# Fitting a nanobody to a Breznakia DUF1307 protein

How can a nanobody cover greasy side chains while accommodating the charges around them? This site on a DUF1307 domain-containing protein from Breznakia mixes leucines, isoleucines and tyrosines with acidic and basic residues across helices, strands and loops.

Target sequence, possibly a single domain: MIKKTDNIKKYTFYLLILIFLVSCDSASGEQICTMNTADKEIKEKVYYKDEEIIKREVITKYLNRNDEDIHGLKKDLEANYEQALKDIPYITVNITIENDVVIVSEIIEYNEKSINIISPSVSFLKREEYINKLQKRGYNCD

Starting nanobody: QVQLVESGGGLVQVGGSLRLSCVVSGSNFRYDTIGWYRQAPGKRREMVADITFASITDYAGSVKGRFTISRDNAKKTSYLQMNNVKPEDTGVYYCRLTSLDDYWGQGTQVTVSS

Co-folded model of the target and the binder:
């Protein structure tokens, strides 16, 4: 039982712990990594919980294309993804054209059902390790 | 455990052709992105080509139009077809799983001679 004369010191201690825990809390969150090439912009948003990746959203913009190439590109991408995803329910793809740019949005979900199918090792899904690998591949991450 | 084994390297004349193979074991392969990289003496390892699980390809500008990457999911194999080779294509060629993990093969030497 806390005595009244010590309550302020203990309250301050508990408040500092709470503030420290809140300010250092990375239990759930997201991190954005971007890579640019001559003809693409790739933005990857990595969702994590307890330092493990649970979802990735990958947005690829196909840049520097003429109007005729844009619609052919979208059709070719649609055909490729349709074929590849016939038996992969853990990946969702949406392909649009905005301002004459083909945009591919991929959503990859990581859970107990998908992890052994999509990745050979769960340890590969640690946020820090994955972000470091993206940076080594030329991504800039926040 | 994941292993990658390259083969098909060797001596090839300028303007000639060569096909490299990368056999992958210990992974599902079907869901992986496979990349080919090369390293010339005294230079950094550079990307040559990659191919996603959806068979979407990307190439370095220096090889576009001359090299073709492909994959055979049943054989867990990626191929790099090298046509119209040039002296600057000389180097050690590596395959890589460019998924969430950093798996590399041991490399295969390609030497382009005049």
């Amino acid at each position: 039982m806390i005595k009244k004369t010590d309550n302020i010191k203990k309250y301050t201690f508990y408040l500092l712990i709470l503030i420290f825990l809140v300010s250092c809390d990375s239990a759930s969150g997201e991190q954005i990594c971007t890579m640019n090439t001559a003809d693409k912009e790739i933005k990857e948003k990595v969702y994590y919980k307890d330092e493990e990746i649970i979802k990735r959203e990958v947005i690829t913009k196909y840049l520097n294309r003429n109007d005729e190439d844009i619609h052919g590109l979208k059709k070719d991408l649609e055909a490729n993804y349709e074929q590849a995803l016939k038996d992969i329910p853990y990946i969702t793809v949406n392909i649009t054209i905005e301002n004459d740019v083909v945009i591919v949005s991929e959503i990859i979900e990581y859970n107990e059902k998908s992890i052994n199918i999509i990745s050979p090792s769960v340890s590969f899904l640690k946020r820090e390790e994955y972000i470091n690998k993206l940076q080594k591949r030329g991504y800039n991450c926040d | 455990q994941v292993q990658l084994v390259e083969s098909g390297g060797g001596l090839v004349q300028v303007g000639g052709s060569l096909r490299l193979s990368c056999v992958v074991s210990g992974s599902n392969f079907r869901y992986d992105t496979i990349g080919w990289y090369r390293q010339a003496p005294g230079k950094r390892r550079e990307m040559v080509a990659d191919i996603t699980f959806a068979s979407i390809t990307d190439y370095a500008g220096s090889v576009k139009g001359r090299f073709t990457i492909s994959r055979d999911n049943a054989k867990k194999t990626s191929y790099l077809q090298m046509n119209n080779v040039k002296p600057e294509d000389t180097g050690v060629y590596y395959c890589r799983l460019t998924s969430l993990d950093d798996y590399w093969g041991q490399g295969t030497q390609v030497t382009v001679s005049s």

Numbering is sequential along each chain, without an antibody scheme. All structures and binding effects here come from computation, not experiment. Each design is built from and compared with the best so far, called the incumbent. Headings name the binder residues substituted.

## 1. Thr98 in CDR3

Binder Thr98 only grazes the target's helical Arg137. What follows from aspartate in place of Thr98?

Result: The design ranks higher and becomes the incumbent. Asp98 forms salt bridges with target Lys133 and Arg137. Binder Ser99 gains a backbone hydrogen bond to Lys133, and Asp102 pairs with Arg137, while Asp101 loses its bridge to Lys133. The benefit may come from this wider rearrangement as much as from the added charge.

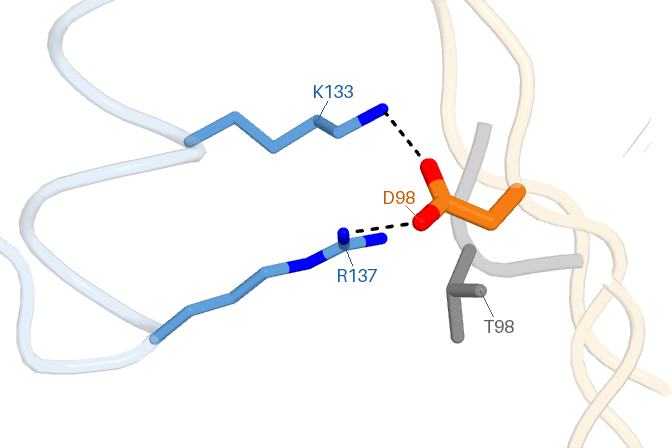
Aspartate (orange) in place of Thr98 (gray), with target Lys133 and Arg137 (blue). In every panel, a dashed line is a polar contact in that particular model; the text goes by what most predictions agree on, which may be fewer bonds.

## 2. Ile34 in CDR1 and Phe53 in CDR2

Binder Ile34 makes no lasting target contact, while Phe53 lies against target Tyr81, Ala84, Leu85, Ile88 and Ile91. How do valine in place of Ile34 and tryptophan in place of Phe53 fare?

Result: Predicted affinity is higher, and both substitutions carry forward. Val34 stays off the target, while Trp53 keeps the old contacts and reaches target Glu106. Binder Arg30 and Ser55 gain hydrogen bonds, though Leu100 leaves target Tyr110 and Leu125. The larger ring plausibly covers the patch better, but neither substitution is tested alone.

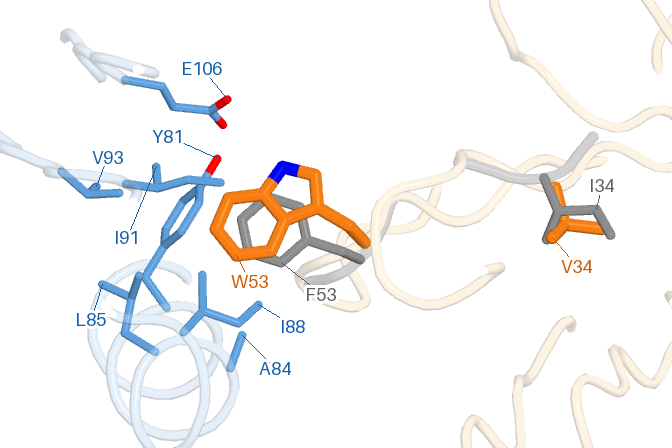
Tryptophan in place of Phe53 and valine in place of Ile34, with target Tyr81, Leu85, Ile91 and Glu106.

## 3. Arg96 in CDR3

Binder Arg96 sits near target Arg137, another positive charge. Does lysine in place of Arg96 matter?

Result: The ranking is essentially unchanged, and the incumbent stays. Lysine remains near Arg137, so any repulsion presumably persists.

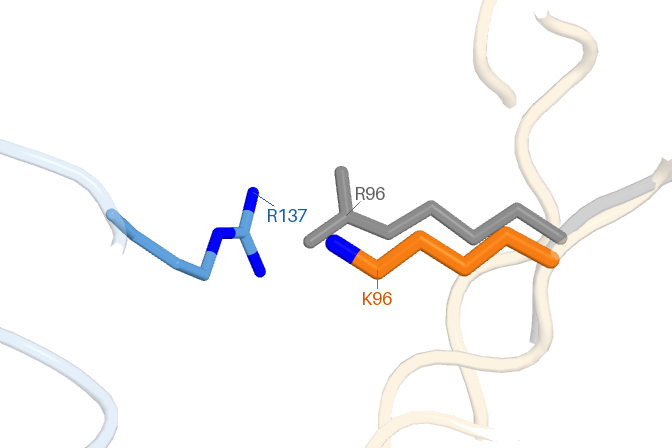
Lysine in place of Arg96, with target Arg137.

## 4. Asn28 in CDR1 and Leu100 in CDR3

Binder Asn28 hydrogen-bonds to the backbone of target Ile117, and Leu100 touches target Glu129. What about leucine in place of Asn28 and glutamine in place of Leu100?

Result: The predicted effect is neutral, so neither is kept. Leu28 meets target Ser119, and Gln100 meets target Pro120 and Leu125. Both positions may be tolerant, or the effects may cancel.

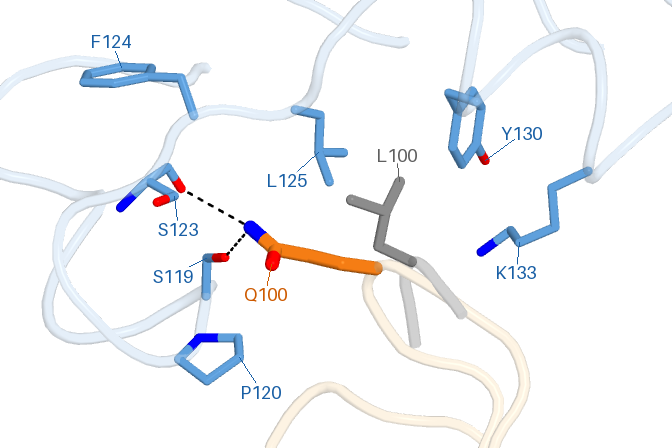
Glutamine in place of Leu100, with target Pro120 and Leu125.

## 5. Trp53 in CDR2

Binder Trp53 spans the target's hydrophobic patch from Tyr81 to Ile91 and touches Glu106. What does arginine in place of Trp53 do?

Result: This design ranks far lower. Arg53 forms a salt bridge with Glu106 but gives up the hydrophobic contacts. The nanobody repositions, and its Arg30 loses target Ala84, Asp87 and Ile88. A charge pair apparently cannot repay the loss of so much nonpolar contact.

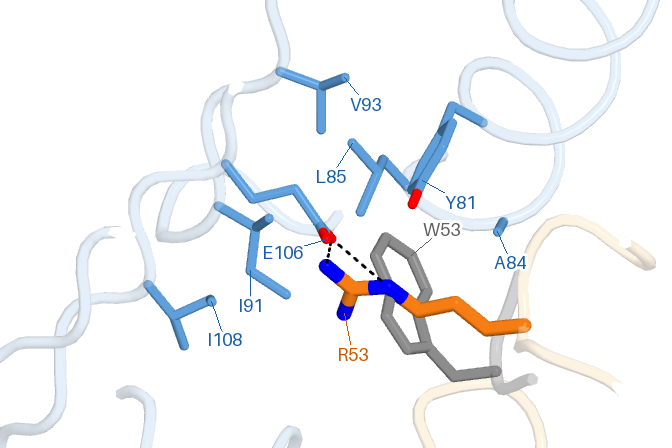
Arginine in place of Trp53, with target Tyr81, Leu85 and Glu106.

## 6. Arg30 in CDR1

Binder Arg30 hydrogen-bonds to the target's Ala84 backbone, pairs with Asp87 and leans on Ile88. How does isoleucine in place of Arg30 compare?

Result: Predicted affinity is about level, and the incumbent stands. Ile30 retains only Ile88, while binder Tyr31 gains a hydrogen bond to the backbone of target Pro89. Arginine's polar contacts may be worth little, or the neighbour may compensate.

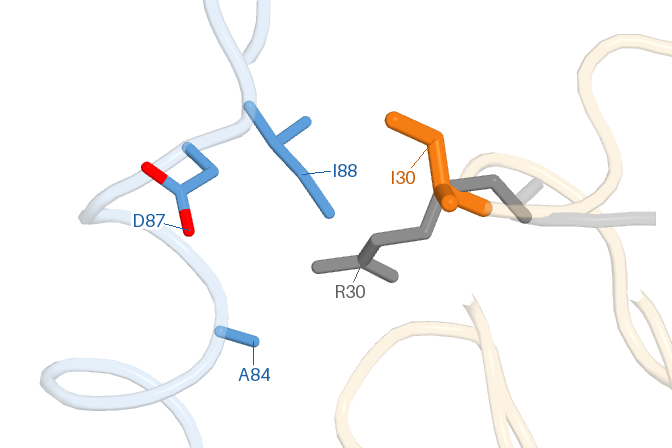
Isoleucine in place of Arg30, with target Ala84, Asp87 and Ile88.

## 7. Trp53 in CDR2

The binder's Trp53 ring rests on largely nonpolar target residues, including Leu85, Ile88 and Ile91. What happens with leucine in place of Trp53?

Result: The predicted effect is strongly negative, and no reliable binding arrangement emerges. Leucine is hydrophobic but smaller and not flat, so it probably cannot span the patch.

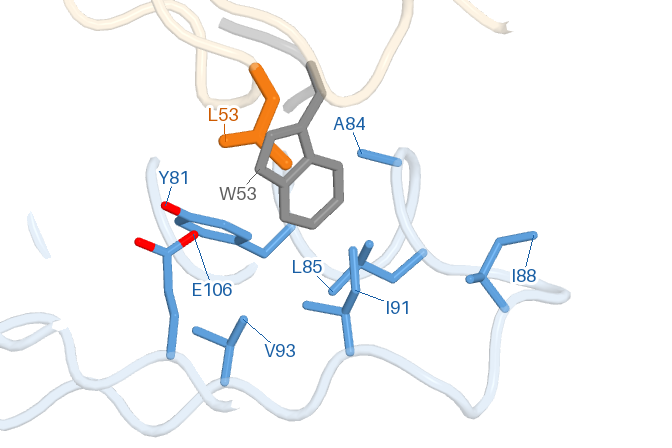
Leucine in place of Trp53, with target Leu85, Ile88 and Ile91.

## 8. Ile56 in CDR2

Binder Ile56 nestles against the target helix at Leu77, Asn80 and Tyr81. How does proline in place of Ile56 rank?

Result: It ranks far lower, and the complex cannot be modelled with confidence. Proline has less reach, lacks a backbone NH and restricts the chain, so it may both lose contact and distort CDR2.

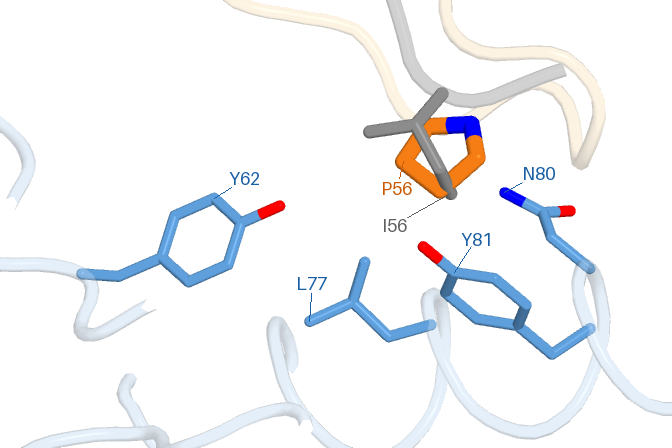
Proline in place of Ile56, with target Leu77, Asn80 and Tyr81.

## 9. Ala54 in CDR2 and Leu100 in CDR3

Binder Ala54 touches target Tyr81, and Leu100 touches target Glu129. What comes of leucine in place of Ala54 and valine in place of Leu100?

Result: Predicted affinity is much lower. Leu54 lands on target Ala84 and Leu85, while Val100 just brushes target Lys133. The binder moves, losing the hydrogen bonds from its Asn28 and Arg30. Crowding at position 54 could be responsible, but the substitutions are not separated.

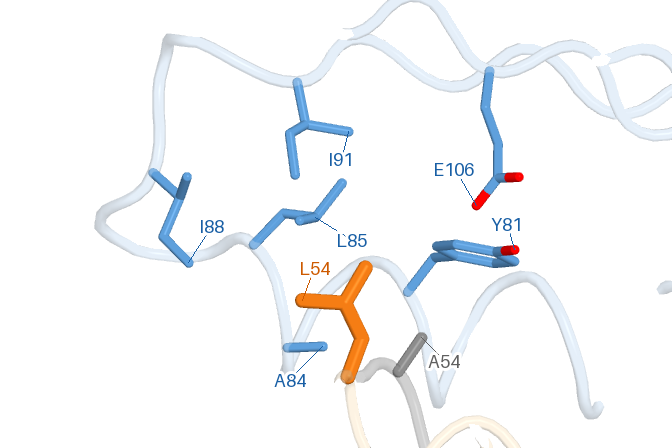
Leucine in place of Ala54, with target Tyr81, Ala84 and Leu85.

## 10. Tyr31 in CDR1

Binder Tyr31 lies among target Ile88, Ile91, Ile117 and Ile118. What is the effect of lysine in place of Tyr31?

Result: The predicted effect is negative. Lys31 touches target Ile117, Ile118 and Ser119 but releases Ile88 and Ile91, and binder Arg30 loses Ala84 and Ile88. A slender, charged chain probably covers these isoleucines less well than a ring.

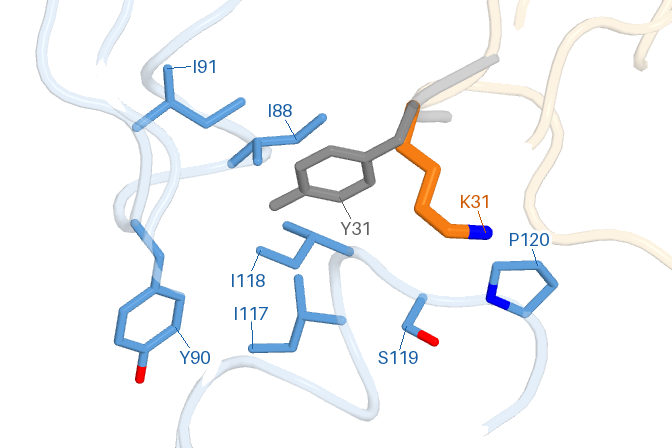
Lysine in place of Tyr31, with target Ile88, Ile91, Ile117 and Ile118.

## 11. Ala54 and Asp58 in CDR2

Binder Ala54 abuts target Tyr81, and Asp58 forms a salt bridge with target Lys40. How do glutamine in place of Ala54 and tyrosine in place of Asp58 perform?

Result: The pair ranks far lower and yields no trustworthy complex. Added bulk at position 54, the removal of the acid, or both could be the cause.

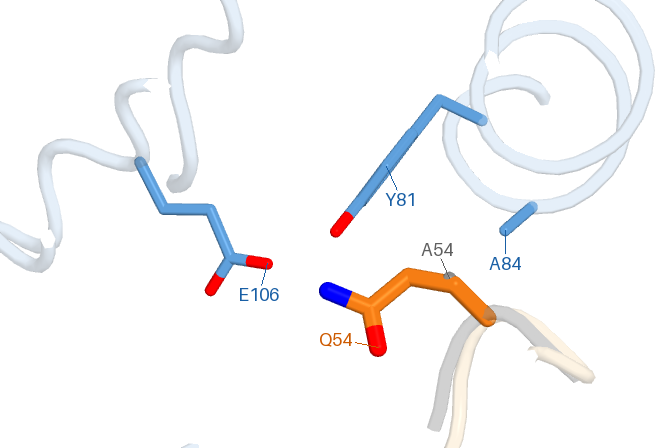
Glutamine in place of Ala54, overlaid on the incumbent's pose, with target Tyr81, Ala84 and Glu106.

## 12. Ser27 in CDR1

Binder Ser27 has no consistent target partner. Does histidine in place of Ser27 make a difference?

Result: Predicted affinity hardly moves, so serine stays. His27 reaches target Pro120, a contact that seems too peripheral to matter.

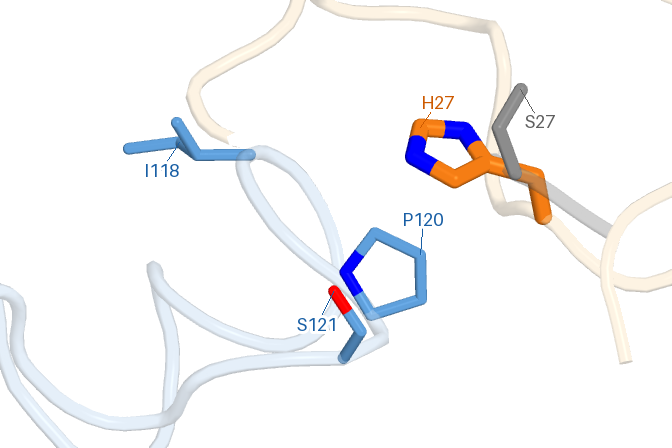
Histidine in place of Ser27, with target Ile118, Pro120 and Ser121.

## 13. Tyr31 in CDR1

The binder's Tyr31 ring covers target Ile88, Ile91, Ile117 and Ile118. What about arginine in place of Tyr31?

Result: The design ranks lower. Arg31 keeps only Ile88 and Ile118, and binder Arg30 again loses target Ala84 and Ile88. As with lysine, a flexible cation seems poorly suited to this nonpolar surface.

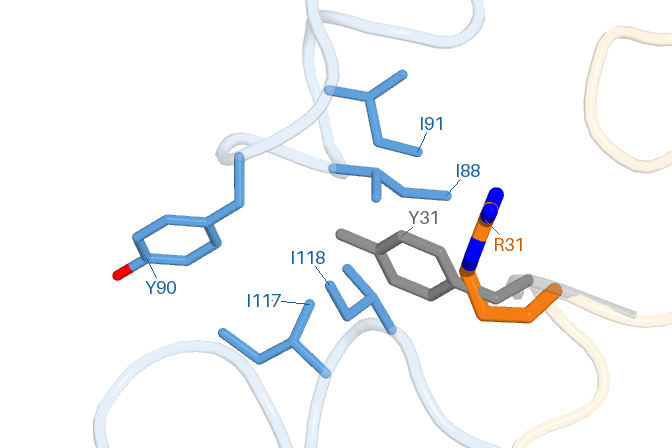
Arginine in place of Tyr31, with target Ile88, Ile91, Ile117 and Ile118.

## 14. Ser55 in CDR2

The backbone of binder Ser55 hydrogen-bonds to target Asn80. What does phenylalanine in place of Ser55 bring?

Result: Predicted affinity is lower. Phe55 scarcely meets Asn80, the hydrogen bond disappears, and binder Trp53 loses target Glu106. The ring probably unsettles the loop without finding a surface of its own.

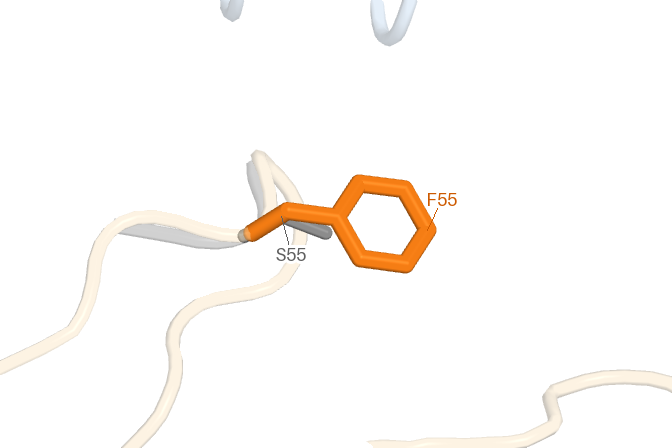
Phenylalanine in place of Ser55, with no target residue near enough to draw.

## 15. Asp98 in CDR3

In the incumbent, binder Asp98 lies against target Arg137 and forms a salt bridge with it. How does isoleucine in place of Asp98 fare?

Result: The predicted effect is positive, making this the new incumbent. Ile98 hardly contacts Arg137, but binder Tyr31 gains a hydrogen bond to the target's Pro89 backbone, and Trp53 reaches target Val93 and hydrogen-bonds to Glu106. The salt bridge appears dispensable. Local contacts do not explain the gain, which may reflect better seating overall.

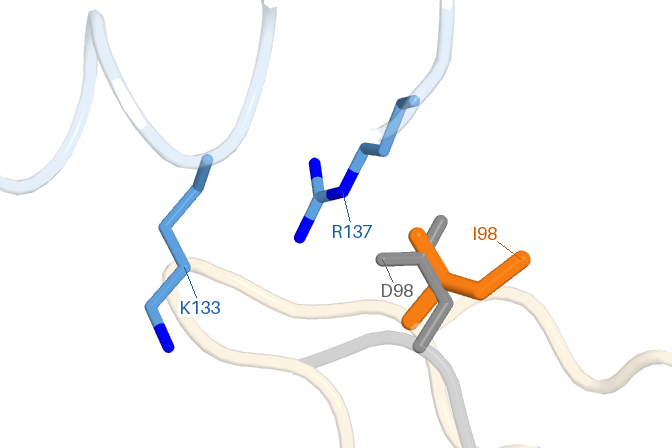
Isoleucine in place of Asp98, with target Lys133 and Arg137.

## 16. Asp101 and Asp102 in CDR3

Binder Asp101 pairs with target Lys133 and makes a backbone hydrogen bond to Arg137, while Asp102 pairs with Arg137. What follows from glycine in place of Asp101 and threonine in place of Asp102?

Result: Predicted affinity is far lower. Gly101 only skims Lys133, Thr102 disengages, and the binder settles differently, losing contacts from Arg30 and Tyr31. The acids probably anchor CDR3 to this basic helix, though their individual shares are unknown.

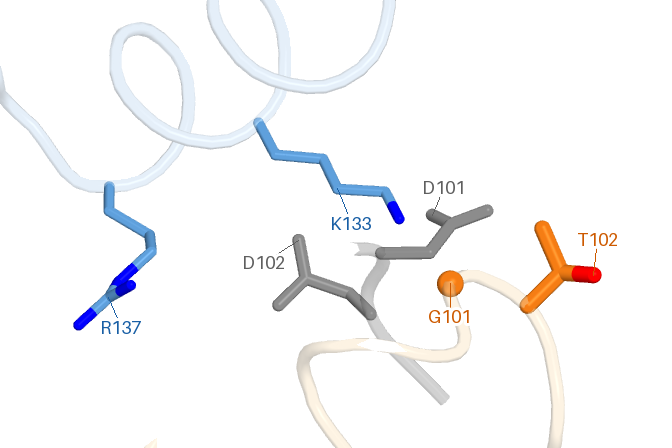
Glycine in place of Asp101 and threonine in place of Asp102, with target Lys133 and Arg137.

## 17. Trp53 in CDR2

Binder Trp53 now covers the target's hydrophobic patch out to Val93 and hydrogen-bonds to Glu106. How does isoleucine in place of Trp53 compare?

Result: It ranks far lower, with no dependable placement on the target. Like leucine, isoleucine presumably lacks the breadth of an aromatic ring, and its side chain cannot hydrogen-bond.

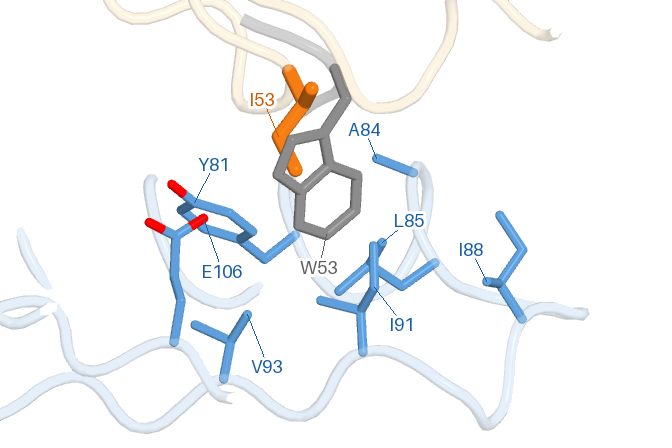
Isoleucine in place of Trp53, with target Tyr81, Val93 and Glu106.

## 18. Asn28 in CDR1 and Trp53 in CDR2

Binder Asn28 touches target Ile117 and hydrogen-bonds to its backbone, while Trp53 covers the patch beside target Glu106. What about tryptophan in place of Asn28 and methionine in place of Trp53?

Result: The predicted effect is strongly negative, and the binding geometry is uncertain. Losing the ring at position 53 fits the earlier pattern, but bulk at position 28 may contribute.

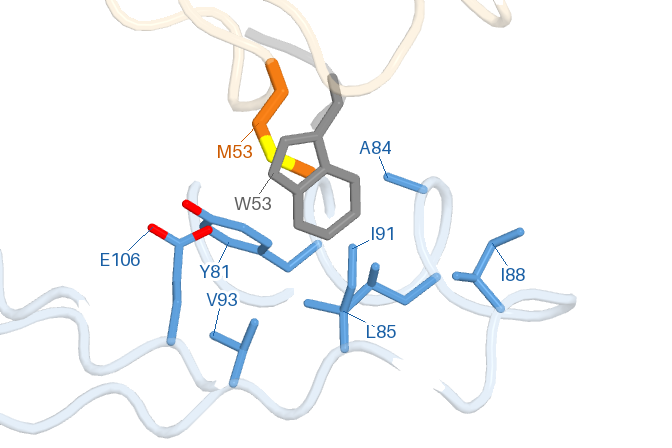
Methionine in place of Trp53, with target Tyr81, Leu85 and Glu106.

## What the target wants

Design 15 is the best overall. It carries valine in place of Ile34, tryptophan in place of Phe53 and isoleucine in place of Thr98, ranks far higher than the starting nanobody, and has a confidently predicted interface.

Final sequence: QVQLVESGGGLVQVGGSLRLSCVVSGSNFRYDTVGWYRQAPGKRREMVADITWASITDYAGSVKGRFTISRDNAKKTSYLQMNNVKPEDTGVYYCRLISLDDYWGQGTQVTVSS

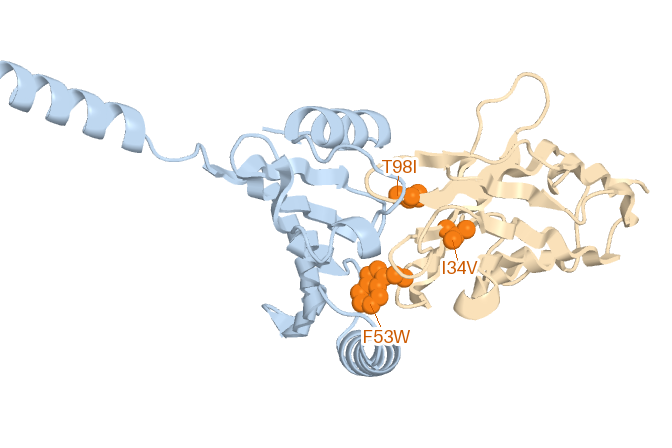
The final complex, with the target pale blue, the binder pale orange and side chains that differ from the start as orange spheres.

The predictions favor aromatic rings on the target's hydrophobic surface: binder Trp53 across the patch from Tyr81 to Val93, hydrogen-bonding to Glu106, and binder Tyr31 among the target's isoleucines. Along the helix bearing target Asn80, they favor keeping the binder's small Ala54 and Ser55 and hydrophobic Ile56. Binder Asp101 and Asp102 suit target Lys133 and Arg137, and binder Asp58 complements target Lys40, although none of these acids is tested alone.

Binder position 98 needs no salt bridge and does best with isoleucine among the residues tried, while positions 27, 30 and 96 tolerate the substitutions made there. The predictions argue against aliphatic or basic residues at binder position 53, cations at 31, proline at 56, bulk at 55 and probably 54, and removing Asp101 and Asp102 together.